Mutating a helical minibinder against a rhodanese-related sulfurtransferase

A surface that mixes hydrocarbon, charged side chains and exposed backbone is an awkward one to bind. Covering a nonpolar group releases water, but covering a polar group takes away hydrogen bonds that the binder must replace. This site, formed by helices and loops of a rhodanese-related sulfurtransferase from Hyphomicrobiales, presents such a mixture.

The target sequence, possibly a single domain of the protein: MTKEVSRSDLAQAMLSKNPPIVFEALDKKYFDHGHLPGAIMMPPAEVAATAQSHVARRDAPVVIYCASDTCANSHEAASELSNLGYSNIAIFTGGKKDWADAGLKLER

The starting binder, 80 residues long: QVNFLGFASSEANREAERFLERLRAMFAGNPEEFRRLMRLFAKAVRRYRARAKAKGKTEEEVLEEAMEEMRERVREWLSQ

Predicted complex (target, then binder):
Amino acid sequence: MTKEVSRSDLAQAMLSKNPPIVFEALDKKYFDHGHLPGAIMMPPAEVAATAQSHVARRDAPVVIYCASDTCANSHEAASELSNLGYSNIAIFTGGKKDWADAGLKLER
Amino acid sequence: QVNFLGFASSEANREAERFLERLRAMFAGNPEEFRRLMRLFAKAVRRYRARAKAKGKTEEEVLEEAMEEMRERVREWLSQ
């Protein structure tokens, strides 16, 4: 079962000694409009290739998010990565909207 | 640019710089809150350093305790 994390859990993890690799499961247009600090674009059609390029170990901590709590892309990406043997995946279910609504910075 | 924290250890200073860079990036849209968090971080470091004298803790341990307190404060702030 893939773990879900809140905005506060994600912020805490991003400030830790071993921060997760954070992927935005949206296409370039949405990523360029604004993404979480340090997030890597993971287009929905490129999930496996993106993880292979950026995640050196299958147990590395990974967080995936997309636009909002109604966006399925992050769940679909997490499922695909789990099936490929990535064992430490969480979903930030509130997505980019939750982050921005809390007054946190989006990067461009 | 963590000289205000008073660490002599270069490893402690590098770790503090990484922590502050992440914190600054996270709160770049809210500079008032970032400045408040910076003041709280400096206070936490001073508090844990004072305790460290009695217990023989290293600068790295002082920094870790202060950073952990700050992570919890951020978590609490974002949970409201």

Nothing here is measured: the structures are predictions, and every judgment about binding is drawn from them.

The binder approaches with helices 1 and 3. Its F19, L23, M26, R71 and V74 gather around target L15, while the end of helix 3 lies against target R7 and S8. All mutations are in the binder. Each mutant is made from, and compared with, the best design so far, called the template.

M26I, in helix 1, is predicted to boost binding. Methionine lies against target A11, M14, L15 and W99, and isoleucine keeps those contacts, although a backbone hydrogen bond to target K105 is lost. Binder W77 also replaces F27 against target L104. Isoleucine has fewer rotatable bonds, so it may fill this nonpolar patch at a smaller cost in flexibility. This mutant becomes the template.

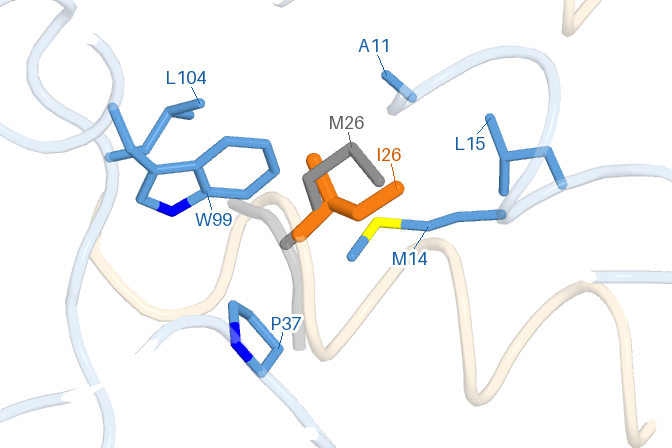
M26I among target A11, M14, L15 and W99, with the old side chain in gray, the new one in orange and target residues in blue. Each close-up shows one of several predicted models, with close polar atoms joined by dashes; the text counts only contacts that most of the models share.

With F19L and R22M together in helix 1, predicted affinity is much lower. Leucine still reaches target L15, and position 22 moves from target P19 to M14 and L15. The contacts offer no obvious reason for so large a drop. Losing the broad aromatic face of binder F19 could matter, but this pair cannot separate the two mutations. The template is unchanged.

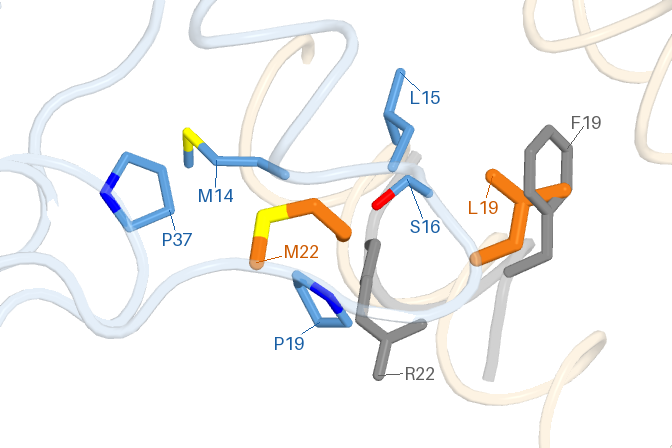
F19L and R22M beside target M14, L15, S16 and P19.

The combination of R22M, N30Q and R46K is favored by the calculation. Methionine again trades target P19 for M14 and L15, a sensible setting for a nonpolar chain, and binder A25 gains contact with target P37. In the binder's loop, Q30 hydrogen-bonds to the backbone of target G103 as asparagine did. Position 46, in helix 2, has no lasting contact before or after. All three mutations enter the template, and suspicion for the previous result shifts toward F19L.

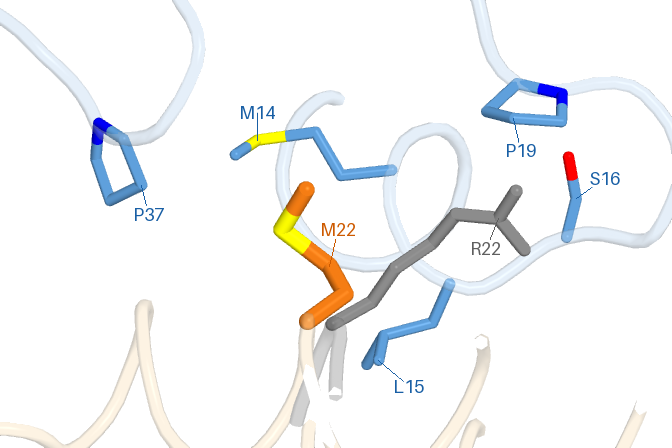
R22M with target M14, L15, P19 and P37.

Q30N with R73A is predicted to be tolerated, with no real change. The shorter amide gives up the hydrogen bond to target G103, and position 73 in helix 3 does not engage the target in either form. That bond therefore looks dispensable, which indirectly suggests R22M as the useful part of the preceding trio. Neither mutation is kept.

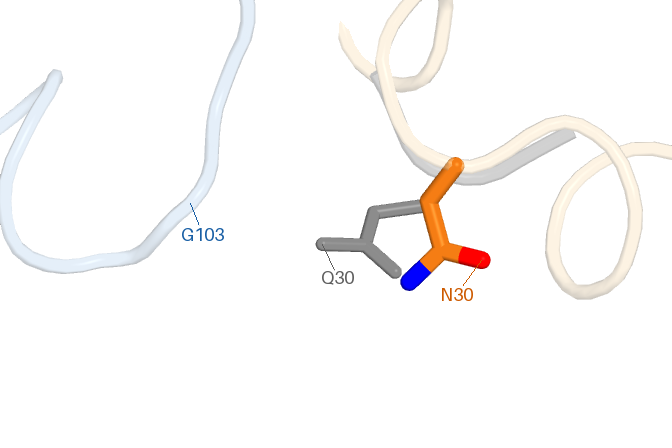
Q30N near target G103.

E15D and M22Q, both in helix 1, are expected to hurt. Aspartate loses the faint contact that glutamate makes with target K17. Glutamine still touches target L15, but it hydrogen-bonds to the backbone of target M14 instead of nestling against that residue. A new hydrogen bond may be poor compensation for nonpolar contact here, though E15D could share the blame. The template stands.

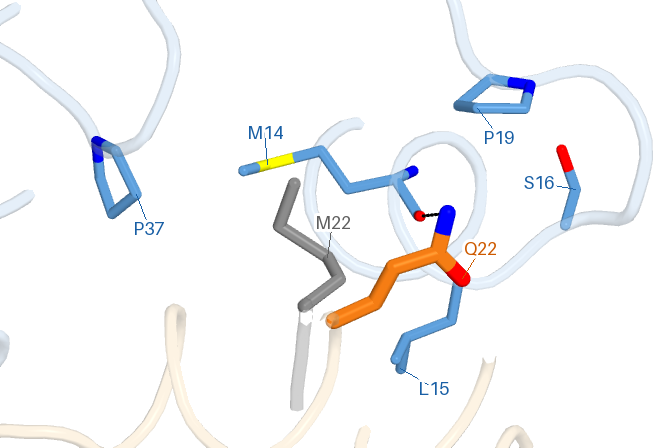
M22Q next to target M14, L15 and S16.

E64Q, in helix 3, leaves predicted affinity about where it is. Glutamate rests against target K17, whereas neutral glutamine only grazes it, and the backbone hydrogen bond from binder L78 to target R7 also disappears. Although E64 forms a salt bridge with that lysine in the starting design, its charge seems to contribute little in this template. The mutation is not adopted.

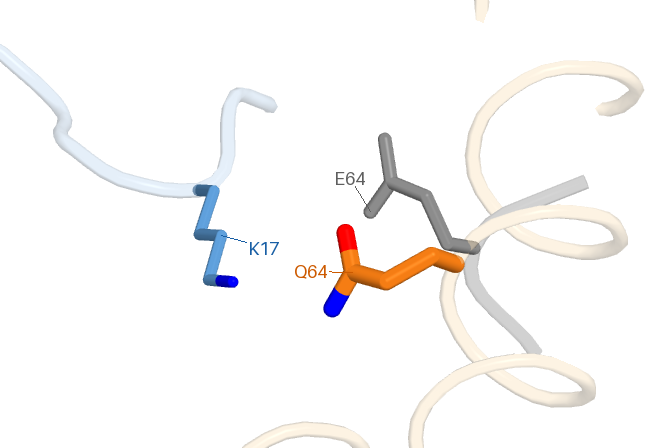
E64Q opposite target K17.

F19L paired with E72D is predicted to diminish binding sharply. Leucine now scarcely reaches target L15, and binder E64 loses touch with target K17. Position 72 in helix 3 is only marginally in contact with target Q12, whichever acid it carries. Both mutants containing F19L fare very poorly, suggesting that phenylalanine covers target L15 in a way the smaller leucine cannot. The template keeps F19 and E72.

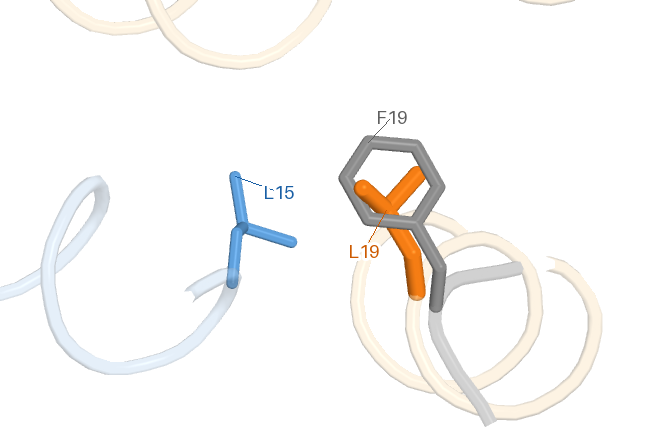
F19L beside target L15.

A25N in helix 1 and L78P in helix 3 are together disfavored by the calculation. Asparagine preserves alanine's contact with target P37. Proline, however, loses leucine's packing against target S8 and L104 and its backbone hydrogen bond to target R7. Having no amide hydrogen, it may also fray the helix end. Binder I26 and F27 pick up contact with target L104, apparently without making up the difference. Both mutations are dropped.

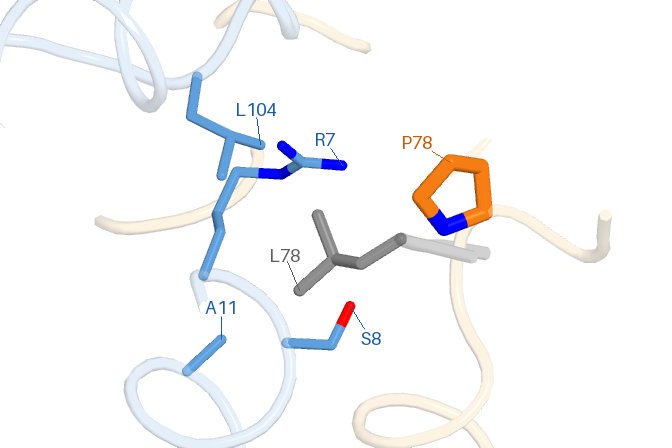
L78P with target R7, S8, A11 and L104.

L23R with E64I is predicted to be severely damaging. In the template, L23 of helix 1 lies against target L15 and E64 against target K17. The mutant cannot be placed reliably on the target, so its contacts are unknown. Since removing the charge at 64 is tolerated in E64Q, the likelier problem is arginine's charge in a nonpolar cluster. Neither mutation carries forward.

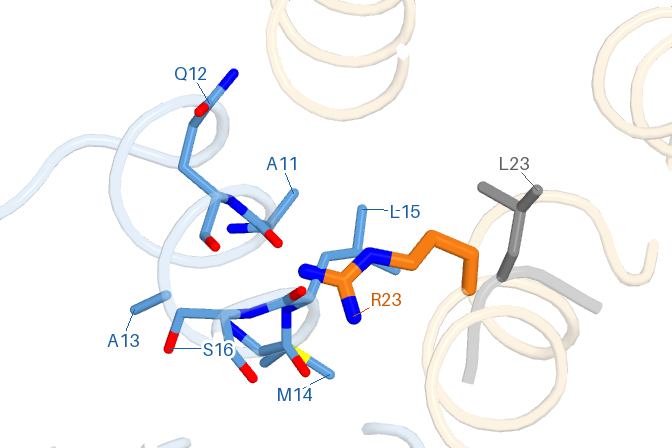
L23R, overlaid on the template's pose, near target A11, Q12, M14 and L15.

For R18T, Q30E and R71L together, predicted affinity is far lower. No trustworthy bound arrangement emerges. Each original side chain hydrogen-bonds to target backbone: R18 in helix 1 to S16, Q30 to G103, and R71 in helix 3 to L15. Binder R71 also lies along target L15 and S16. Leucine's side chain cannot donate a hydrogen bond, making R71L a plausible cause, but it is not isolated, and all three mutations shift the charge in the negative direction. The template is retained.

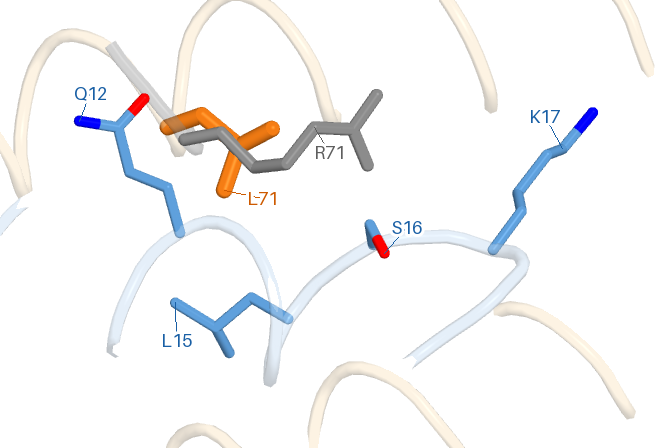
R71L alongside target Q12, L15, S16 and K17.

I26Y, A28I and V74T are expected to hurt badly. The calculation finds no dependable position for this binder, so any explanation rests on the template. Tyrosine may be too large for the space among target A11, M14, L15 and W99. Isoleucine adds bulk where A28 meets target K105, and threonine puts a hydroxyl where V74 of helix 3 meets target L15. Any of these could be responsible, and none is kept.

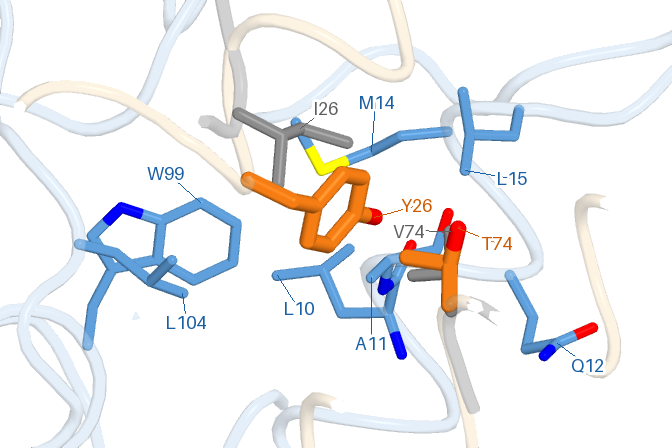
I26Y and V74T, superimposed on the template's pose, with target A11, M14, L15, W99 and L104.

V74R alone is strongly disfavored by the calculation. Valine sits against target L15, while the arginine mutant has no well-defined binding mode. This time the result belongs to a single position. A long, charged chain probably finds neither room nor enough water where a compact hydrocarbon fits. Valine stays.

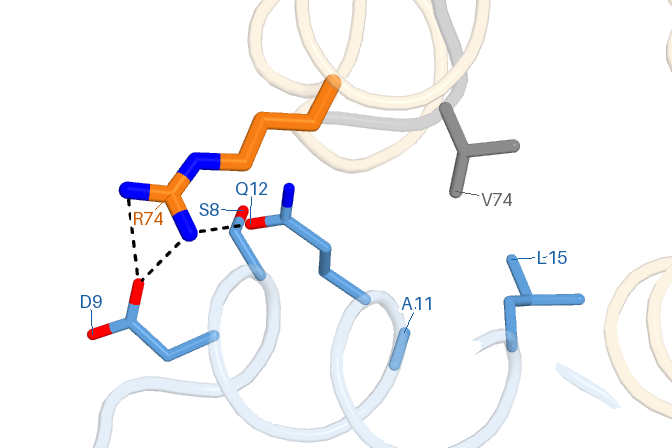
V74R near target A11, Q12 and L15.

R75K and S79D, near the end of helix 3, are predicted to be advantageous. Arginine rests against target Q12. Lysine keeps that contact, reaches target S8 with packing and a hydrogen bond, and forms a salt bridge with target D9. Aspartate hydrogen-bonds to target S8, which serine only brushes in the template. Elsewhere, binder I26 and F27 take over from W77 against target L104, I26 regains the backbone bond to target K105, and binder R71 loses its backbone bond to target Q12. Better pairing with this polar edge may explain the gain. Both mutations join the template.

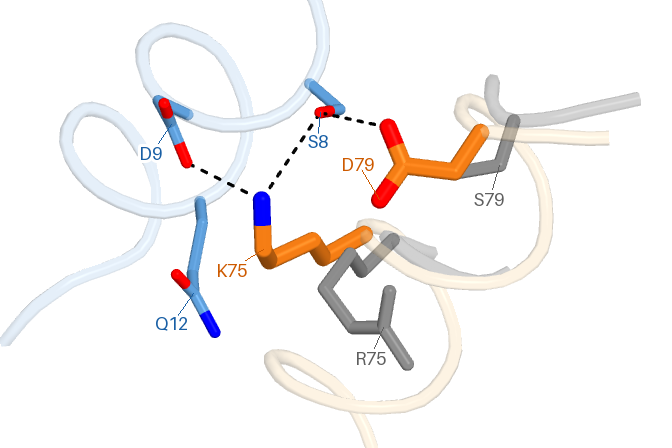
R75K and S79D facing target S8, D9 and Q12.

M22F with I26P is predicted to diminish binding greatly. The placement of the mutant is too uncertain to read contacts from. In the template, M22 covers target M14 and L15, and I26 touches those residues as well as target A11, W99 and L104. Proline would probably distort helix 1 and underfill this patch, while the rigid ring at 22 cannot be judged separately. The pair is discarded.

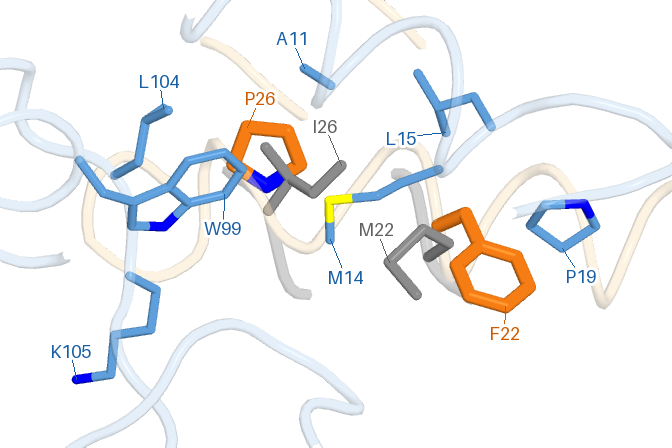
M22F and I26P, laid over the template's pose, with target M14, L15, W99, L104 and K105.

E15R and M22R together give lower predicted affinity. Binder E15 lies against target K17 in this template, so arginine there brings like charges close. Arginine at 22 leaves target M14 and L15 for P19. Binder I26 and F27 also lose target L104, and the backbone bond to target K105 goes. Repulsion and lost nonpolar contact are both reasonable causes. The template remains as it is.

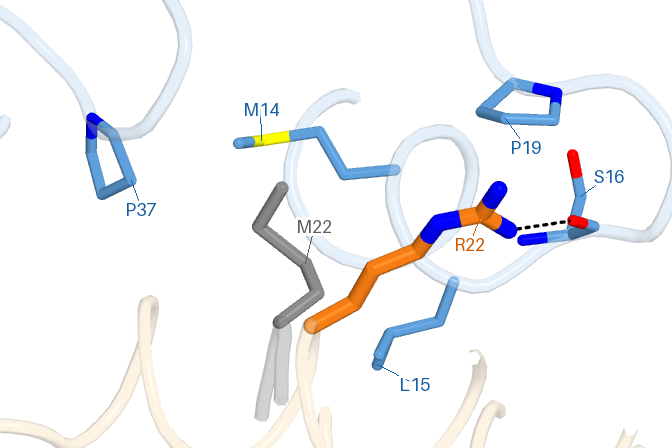
M22R with target M14, L15 and P19.

A28G and M67Q are expected to help. The contacts do not explain why. Glycine, at the end of helix 1, keeps only a trace of alanine's contact with target K105, and position 67 in helix 3 has no stable contact either way. Binder Q30 loses hydrogen bonds to the backbone of target A102 and G103, and binder K75 loses its packing against target S8. Glycine might ease the turn out of the helix, but that is conjecture. This mutant becomes the template.

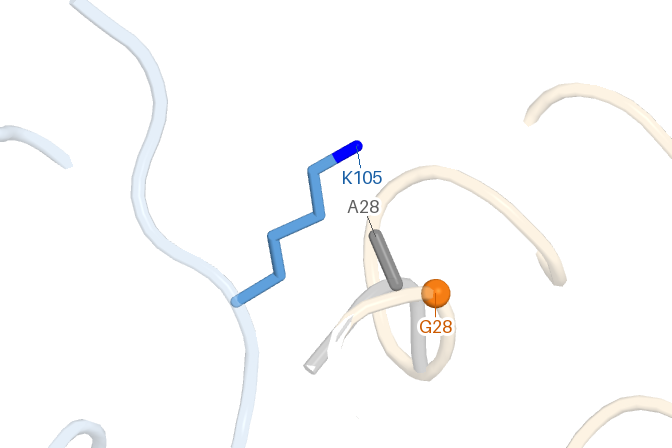
A28G beside target K105.

The reversion D79S is predicted to be tolerated, making essentially no difference. Serine hydrogen-bonds to target S8 as aspartate does, while binder K75 exchanges its hydrogen bond to that residue for packing. A negative charge at 79 thus seems unnecessary, which points to R75K as the more likely source of their joint gain. The template keeps D79.

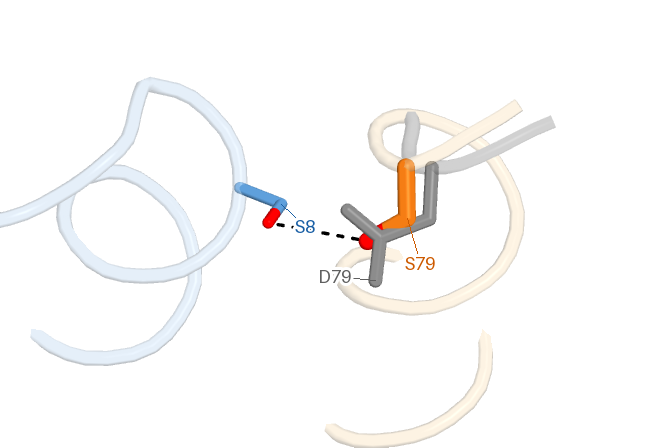
D79S next to target S8.

The best design is the template reached with A28G and M67Q, and its predicted affinity is far higher than that of the starting binder. Its interface is modelled with confidence, and it carries R22M, M26I, A28G, N30Q, R46K, M67Q, R75K and S79D.

Its sequence: QVNFLGFASSEANREAERFLEMLRAIFGGQPEEFRRLMRLFAKAVKRYRARAKAKGKTEEEVLEEAQEEMRERVKEWLDQ

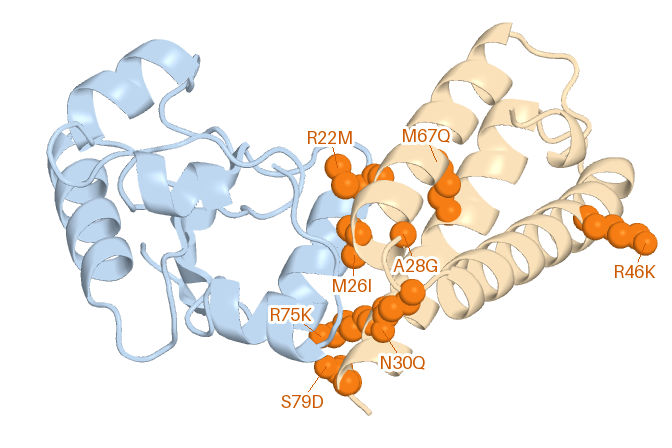
The whole final complex, with the target in pale blue, the binder in pale orange and side chains that differ from the start as orange spheres.

The predictions favor a binder that surrounds target L15 with well-fitted nonpolar side chains and extends that cover to target M14, W99 and L104. On the binder, this means phenylalanine at 19, methionine at 22, leucine at 23, isoleucine at 26 and valine at 74, with F27 and L78 against target L104. Single mutants support the choices at 26 and 74, while the others are inferred from combinations and contacts.

Around this center, the favored design has R71 bonding to the backbone of target L15, K75 pairing with target S8 and D9, and a small hydrogen-bonding residue at 79. Glycine is accommodated at 28, and the charge at 64 and the amide length at 30 appear to matter little. The predictions argue against arginine at 74 and, less directly, against arginine at 15 or 23, leucine at 19 or 71, polar residues at 22, tyrosine at 26, and proline where the helices meet the target.